# Substitutions in a nanobody against a DUF2299 protein

The target is a DUF2299 domain-containing protein from Sulfolobaceae.

Target sequence: MTLDQEITEWVKELGMKVEKLEGNNFFQIKVTPPLGGPSVAILRPKMEDTYYIFTIVVDIDVETQLKVLRQIMLDLMRMNVEFFLTPQGKPDKLHLARLVFADGLTKNQMLENLTLVKNAAYLAITWLKNGEDLQ

Starting nanobody, numbered sequentially: QVKLEESGGGLVQAGGSLRLSCAASGSTFSIIDMGWFRQAPGKEREFVADIIFYNDSTYYADSVKGRFTIYRDNYKNTVYLQMNSLKPEDTAVYYCNAWVLSSRQYYWGQGTQVTVSS

Structure prediction before any mutation:
């Protein structure tokens, strides 16, 4: 059983919904917690790659949410996740990501990385909702 | 370290076409965003097009939408900019860049000149 297949079985064992994502990555799935919360994409770009990218994308509006976005980014700097904005011209997406190496990856480590990305997304979404009231 | 090399620039008549290429080399794992910018003499560098590798989402500046197409080769860490219906105002040095997740930074190429004559 490949690690791609093991990850798929592990998320199913945890009760998550699994959907295949369309795209050009060798392995790409979306996993959704059964009781709600943001879905996480798990990607391995090429067959020979020895890592996964765990990621969530959050919609943003830089023109109306700049102060809130600055606060989100400050808080994210204290968390163990990567973040960046796209597109480069006029950003409308905040990406939250973890680079997860395949060598020695366990079910518990997979879950820990999913949780880190999900918690970062939840923090961002919560700020975006509360920041609307303060604007 | 990541190096980016643009190619495909040159002189072309208005209404013509060019295809730019940007090849990434070095420590290129986890490239997730590559894009094109351009800079005409005396002007600020401006966004042209962007592609997100993990879902192939593309974005274009309004001035090039419908005329330019960005796409990538799945296996080569190479992005292309197909430029059709070129106008004199498209004349600029075109730069590519890449966001590499593992190094948390953008890398930039040296640029390639595109000149569109009337």
């Amino acid at each position: 059983m490949t690690l791609d297949q093991e990850i798929t079985e592990w998320v199913k064992e945890l009760g998550m919904k699994v959907e295949k994502l369309e795209g050009n990555n060798f392995f790409q799935i979306k996993v959704t917690p059964p009781l709600g919360g943001p879905s996480v994409a798990i990607l391995r770009p090429k067959m020979e790659d020895t890592y996964y990218i765990f990621t969530i994308v959050v919609d943003i509006d830089v023109e109306t949410q700049l102060k809130v976005l600055r606060q989100i980014m400050l808080d994210l700097m204290r968390m163990n996740v990567e973040f960046f904005l796209t597109p480069q011209g006029k950003p409308d997406k905040l990406h939250l990501a973890r680079l997860v190496f395949a060598d020695g990856l366990t079910k518990n480590q997979m879950l820990e990385n999913l949780t880190l990305v999900k918690n970062a997304a939840y923090l961002a979404i919560t700020w975006l909702k509360n920041g609307e009231d303060l604007q | 370290q990541v190096k980016l090399e643009e190619s495909g620039g040159g002189l072309v008549q208005a209404g013509g076409s060019l295809r730019l290429s940007c090849a990434a080399s070095g420590s290129t794992f986890s490239i997730i965003d590559m894009g094109w910018f351009r800079q005409a003499p005396g002007k600020e560098r401006e966004f042209v097009a962007d592609i997100i590798f993990y879902n192939d989402s593309t974005y274009y500046a309004d001035s090039v939408k419908g005329r330019f197409t960005i796409y990538r080769d799945n296996y080569k860490n190479t992005v292309y900019l197909q430029m059709n219906s070129l106008k004199p105002e498209d004349t600029a040095v075109y730069y590519c860049n890449a966001w590499v997740l593992s190094s948390r930074q953008y890398y930039w190429g040296q640029g390639t000149q595109v000149t569109v004559s009337s």

All structures, and every verdict on whether binding rises, falls or holds, are computed rather than measured.

## Tyrosine 59 to isoleucine

The binder's Tyr59, in CDR2, rests against target Pro87. Changing it to isoleucine is predicted to impair binding. Ile59 finds no lasting partner, the pose shifts, and binder Phe47 and Asp50 lose contacts around target Gln88. The flat ring against proline may help seat this loop.

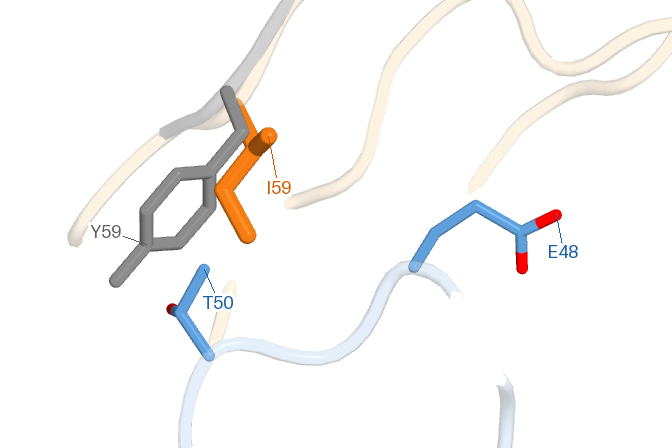
Tyrosine 59 to isoleucine near target Glu48 and Thr50, with the old binder overlaid on the new pose (old side chain gray, new orange, target blue). Throughout, dashed lines are the polar contacts of just the one model drawn; the text counts only contacts that most of the models share.

## Isoleucine 32 to valine, leucine 101 to methionine, arginine 104 to histidine

Binder Ile32 (CDR1) touches target Phe84. In CDR3, Leu101 contacts target Glu82, Phe84, Ala97 and Leu99, while Arg104 forms a salt bridge with Glu82.

Predicted binding is essentially unchanged, and the parent sequence stays. Val32 retains Phe84, Met101 meets target Ile53 and Glu82, and His104 hydrogen-bonds to Glu82. The salt bridge appears replaceable, at least in this combination.

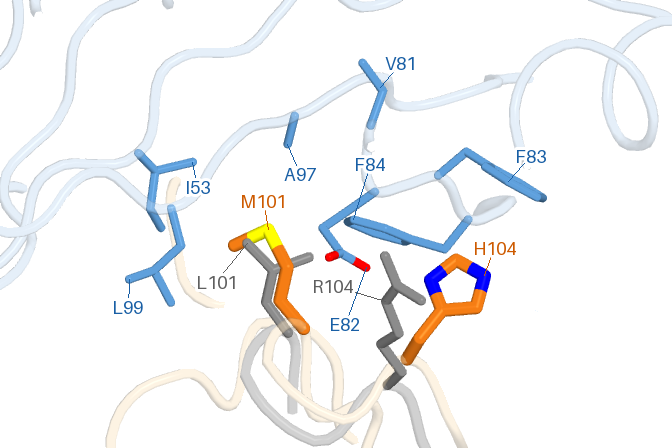
Leucine 101 to methionine and arginine 104 to histidine, near target Ile53, Glu82 and Phe84.

## Tyrosine 106 to leucine

Tyr106, in the binder's CDR3, lies against target Gln88. Leucine here gives a predicted loss. It only grazes Gln88, and binder Leu101 loses target Ala97. A broad ring probably covers the glutamine better.

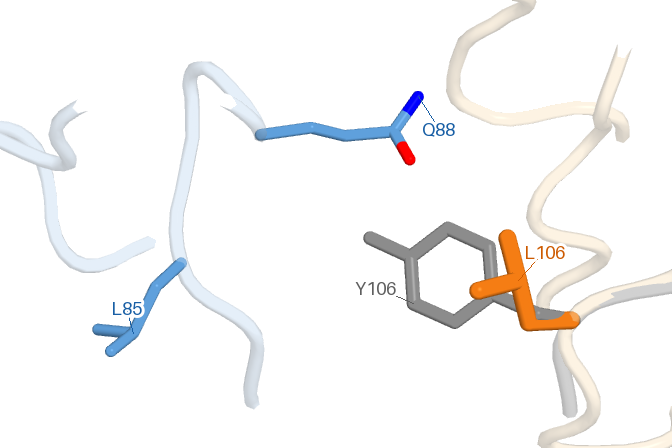
Tyrosine 106 to leucine, near target Leu85 and Gln88.

## Phenylalanine 29 to serine, isoleucine 32 to leucine, aspartate 33 to glutamate

In CDR1, Phe29 contacts target Tyr51 and Phe101, Ile32 contacts Phe84, and Asp33 brushes Thr86 and Gln88.

The calculation disfavors this design. Leu32 adds target Ile53, Glu33 leans on Gln88, and Ser29 hydrogen-bonds to Tyr51 but leaves Phe101. Lost hydrophobic contact may outweigh the additions, though no substitution is isolated.

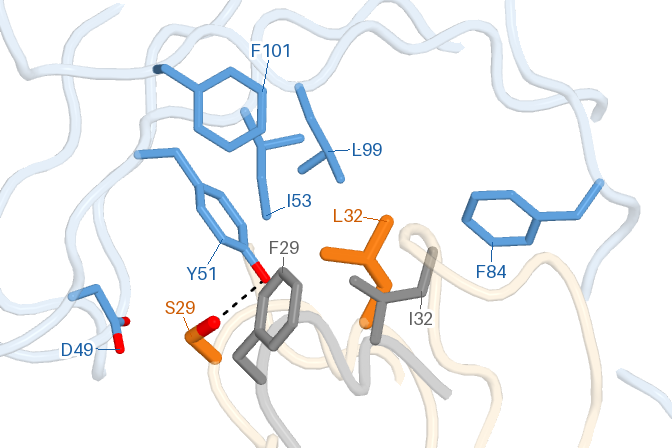
Phenylalanine 29 to serine and isoleucine 32 to leucine, near target Tyr51, Ile53, Phe84 and Phe101.

## Serine 30 to aspartate, glycine 35 to lysine, tyrosine 59 to lysine

Binder Ser30 touches target Tyr51 and Leu99, and its backbone hydrogen-bonds to Tyr51. Gly35 lies just within reach of target Gln88, and Tyr59 meets Pro87.

The modelled interface deteriorates sharply, leaving no reliable binding arrangement. Three new charges beside uncharged partners may be hard to accommodate.

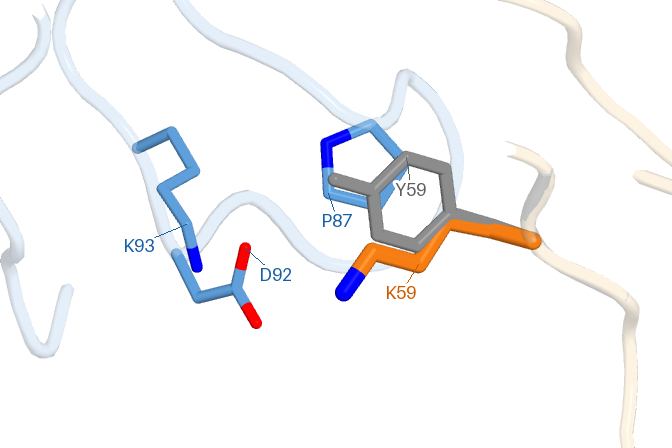
Tyrosine 59 to lysine, overlaid on the parent's pose near target Pro87, Asp92 and Lys93.

## Phenylalanine 29 to serine, serine 30 to glycine, tyrosine 106 to serine

Binder Phe29 and Ser30 both contact target Tyr51, while Tyr106 covers Gln88. The design shows a large predicted loss and cannot be placed with confidence. Removing rings from two separate patches is a plausible cause.

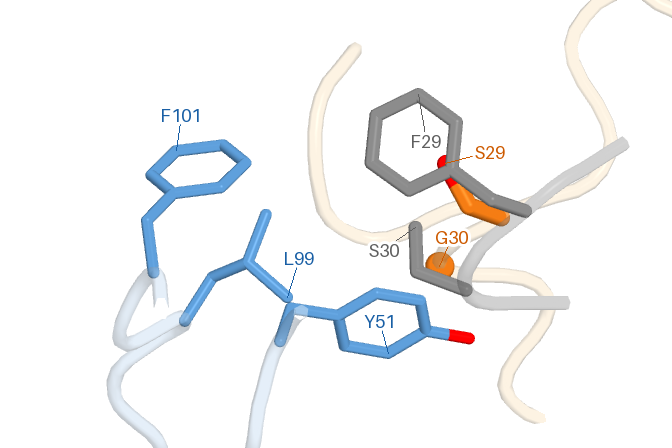
Phenylalanine 29 to serine and serine 30 to glycine, overlaid on the parent's pose near target Tyr51, Leu99 and Phe101.

## Asparagine 97 to serine

The binder's Asn97, in CDR3, hydrogen-bonds to target Gln88. With serine, the nanobody is expected to be a much weaker binder, and its position becomes uncertain. Serine is also polar but probably too short to preserve the bond.

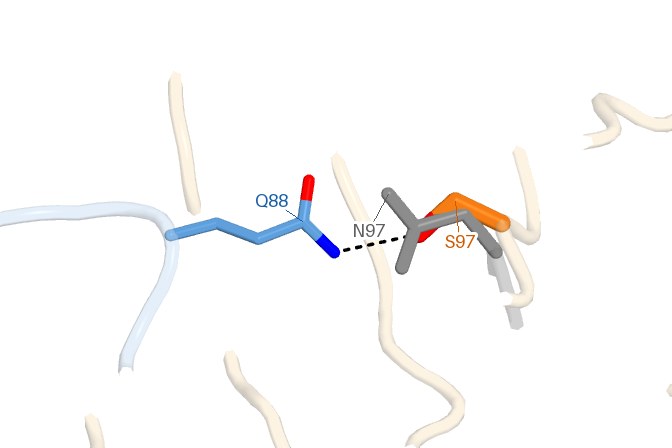
Asparagine 97 to serine, beside target Gln88.

## Aspartate 33 to serine, isoleucine 52 to tyrosine, tyrosine 59 to glutamine

Binder Asp33 skims target Thr86 and Gln88, while in CDR2 Ile52 contacts Thr86 and Tyr59 contacts Pro87.

Together the substitutions are predicted to impair binding. Tyr52 reaches target Val57 and His95 instead, Ser33 and Gln59 make only glancing contacts, and binder Phe47 trades Gln88 and Gly89 for Pro87. A disturbed hold on this target loop may again be responsible.

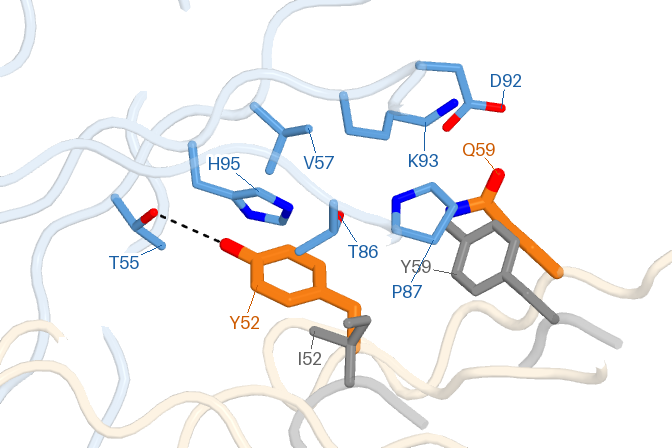
Isoleucine 52 to tyrosine and tyrosine 59 to glutamine, near target Val57, Thr86, Pro87 and His95.

## Tyrosine 54 to aspartate

Tyr54, in the binder's CDR2, contacts target Leu43 and hydrogen-bonds to His95, while its backbone bonds to Asn25.

Aspartate is favored by the calculation, and this design becomes the parent sequence. Asp54 keeps only the backbone bond, and binder Asp50 loses target Pro87, so the contacts do not explain the predicted gain.

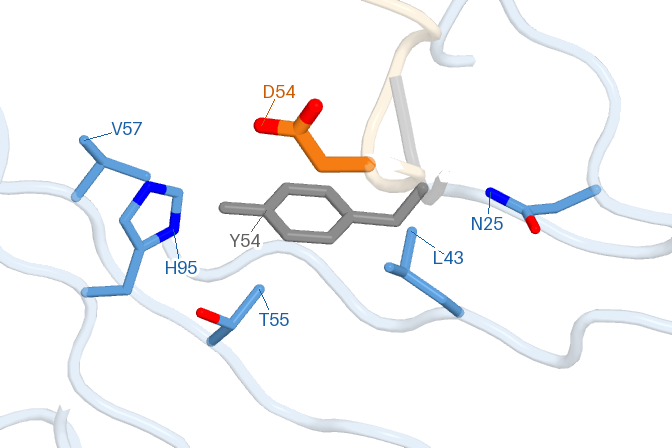
Tyrosine 54 to aspartate, near target Asn25, Leu43 and His95.

## Phenylalanine 29 to isoleucine, serine 30 to glycine, isoleucine 32 to methionine

In the new parent sequence, Phe29 touches target Tyr51, Leu99 and Phe101, Ser30 bonds through its backbone to Tyr51, and Ile32 meets Phe84.

The modelled interface improves, and all three substitutions are carried forward. Ile29 and Gly30 preserve those contacts, Met32 spans target Ile53 and Phe84, and binder Asp33 settles against Gln88. Flexible methionine may fill this hydrophobic patch better, but the credit cannot be divided.

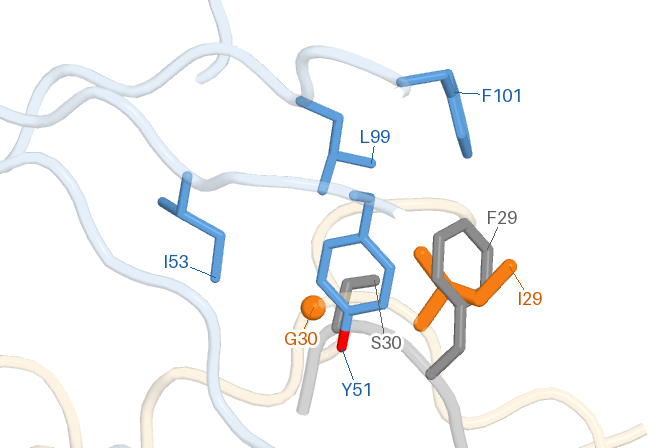
Phenylalanine 29 to isoleucine and serine 30 to glycine, near target Tyr51, Ile53, Leu99 and Phe101.

## Isoleucine 29 to tyrosine, glycine 30 to methionine, serine 102 to phenylalanine

Binder Ile29 contacts target Tyr51, Leu99 and Phe101, Gly30 supplies the backbone bond to Tyr51, and Ser102 (CDR3) grazes Leu99.

A large predicted loss follows. Met30 and Phe102 both contact Leu99, but Tyr29 retains only Tyr51, and backbone bonds to target Tyr51 and Asn25 disappear. Three larger side chains may crowd this patch.

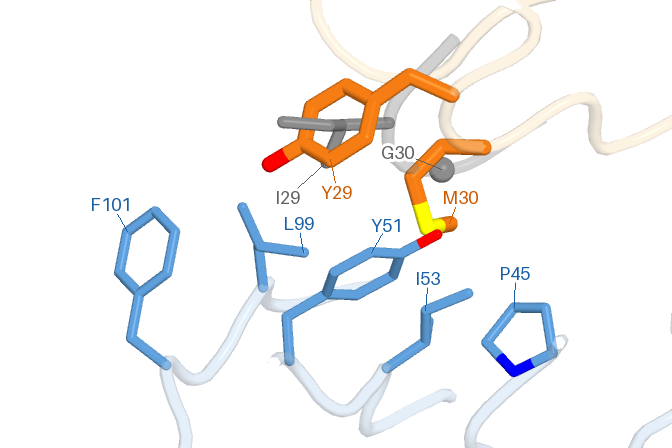
Isoleucine 29 to tyrosine and glycine 30 to methionine, near target Tyr51, Leu99 and Phe101.

## Glycine 35 to leucine, aspartate 50 to threonine, tyrosine 59 to glycine

The binder's Asp50, in CDR2, hydrogen-bonds to both the backbone and side chain of target Gln88. Gly35 sits nearby, and Tyr59 rests on target Pro87.

This design is strongly disfavored by the calculation, and no dependable pose emerges. All three substitutions border the same target loop and probably disrupt its fit.

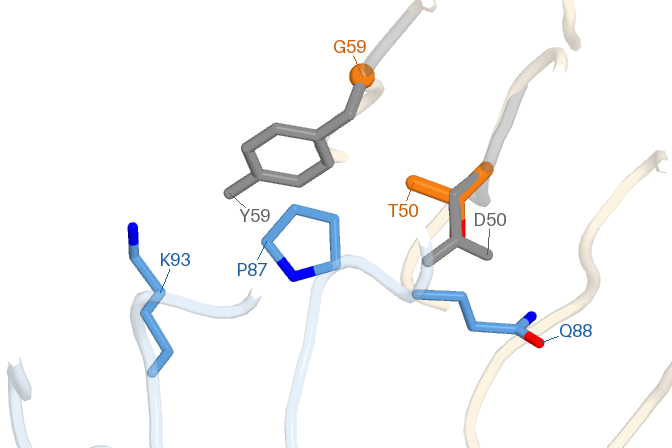
Aspartate 50 to threonine and tyrosine 59 to glycine, overlaid on the parent's pose near target Pro87 and Gln88.

## Glycine 30 to aspartate

Binder Gly30 bonds to target Tyr51 through its backbone. Aspartate is expected to make a weaker binder. Asp30 touches target Leu99 but forfeits the bond, and binder Ile29 and Leu101 each lose a hydrophobic contact. A charge probably suits this nonpolar surface poorly.

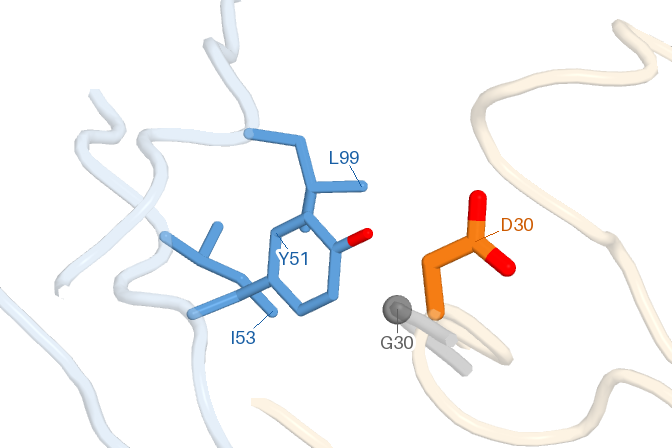
Glycine 30 to aspartate, near target Tyr51, Ile53 and Leu99.

## Glycine 30 to serine

Serine restores the starting residue at the binder position that bonds to target Tyr51. Predicted binding holds about level, and the parent sequence keeps glycine. Ser30 preserves the backbone bond and touches target Leu99. The earlier three-substitution gain therefore probably comes from position 29, 32 or both.

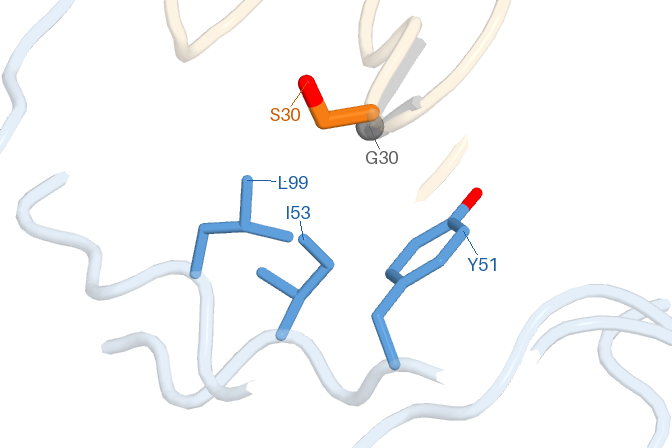
Glycine 30 to serine, near target Tyr51, Ile53 and Leu99.

## Threonine 28 to glutamate, methionine 34 to phenylalanine, tryptophan 99 to isoleucine

In CDR1, Thr28 and Met34 lightly touch target Tyr51 and Gln88, respectively. Trp99, in CDR3, lies against target Phe84.

The modelled interface deteriorates markedly. Glu28 remains peripheral and Ile99 still meets Phe84, but Phe34 has no stable target partner and binder Asp50 loses its bond to the Gln88 side chain. Reshaping the surface around that glutamine may be the cause.

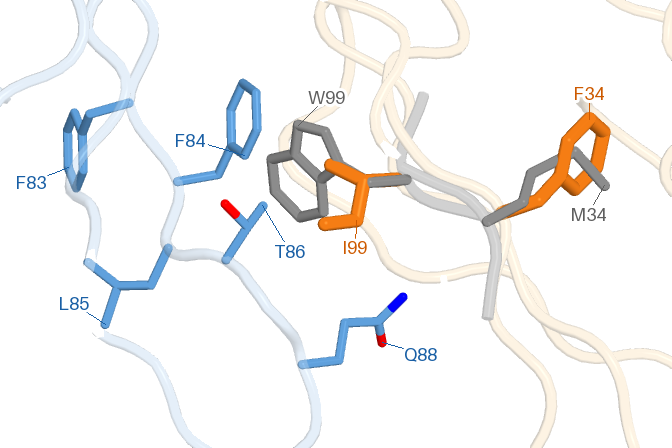
Tryptophan 99 to isoleucine and methionine 34 to phenylalanine, near target Phe84, Thr86 and Gln88.

## Glycine 30 to tyrosine

Tyrosine adds a ring where binder Gly30 offers target Tyr51 only a backbone bond. The result is a predicted loss. Tyr30 contacts target Pro45, Tyr51, Ile53 and Leu99, yet the bond disappears and binder Ile29 loses Tyr51. Bulk here probably displaces the CDR1 backbone.

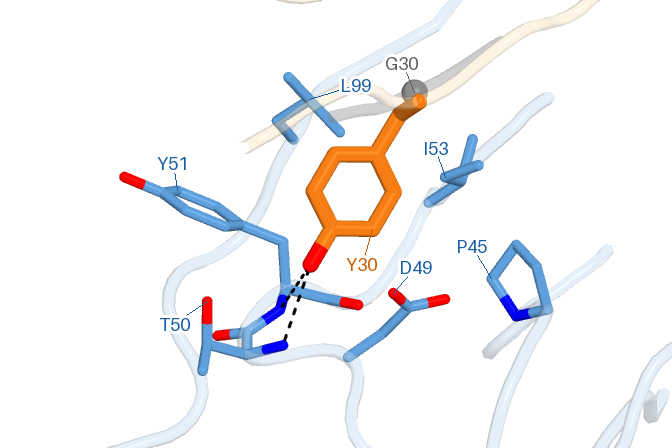
Glycine 30 to tyrosine, near target Pro45, Tyr51, Ile53 and Leu99.

## What the target asks of a binder

The best design carries Ile29, Gly30, Met32 and Asp54. It has a confidently modelled interface and is expected to be a much stronger binder than the starting nanobody.

Final sequence: QVKLEESGGGLVQAGGSLRLSCAASGSTIGIMDMGWFRQAPGKEREFVADIIFDNDSTYYADSVKGRFTIYRDNYKNTVYLQMNSLKPEDTAVYYCNAWVLSSRQYYWGQGTQVTVSS

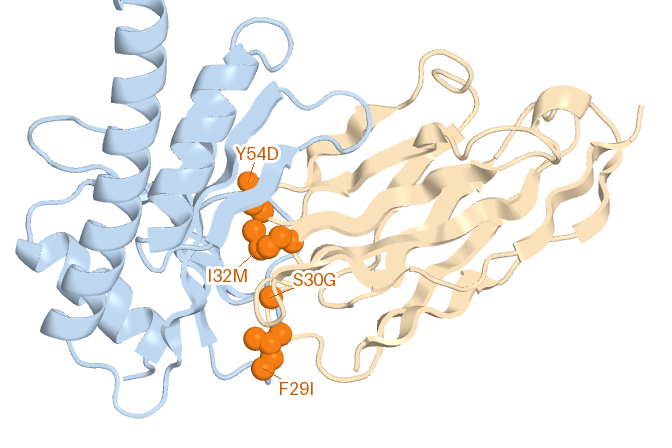
The final complex, with the target pale blue, the binder pale orange and side chains differing from the start as orange spheres.

The predictions favor enclosing the target's Pro87–Gln88 loop. Binder Asp33, Asp50 and Asn97 supply hydrogen bonds, with the rings of Phe37, Phe47, Tyr59 and Tyr106 around them. Shortening Asn97 or replacing Tyr59 or Tyr106 with an aliphatic residue is each disfavored alone.

On the target strands bearing Tyr51, Ile53, Phe84, Leu99 and Phe101, the predictions favor hydrophobic partners: binder Ile29, Met32, Trp99 and Leu101. Binder position 30 does best with glycine or serine, which preserve the backbone bond to Tyr51. Negative charge and bulk there are best avoided, even when they add contacts.

Near target Asn24 and Asn25, the modelled CDR2 makes polar contacts, and aspartate is favored over tyrosine at binder position 54 for reasons that remain unclear.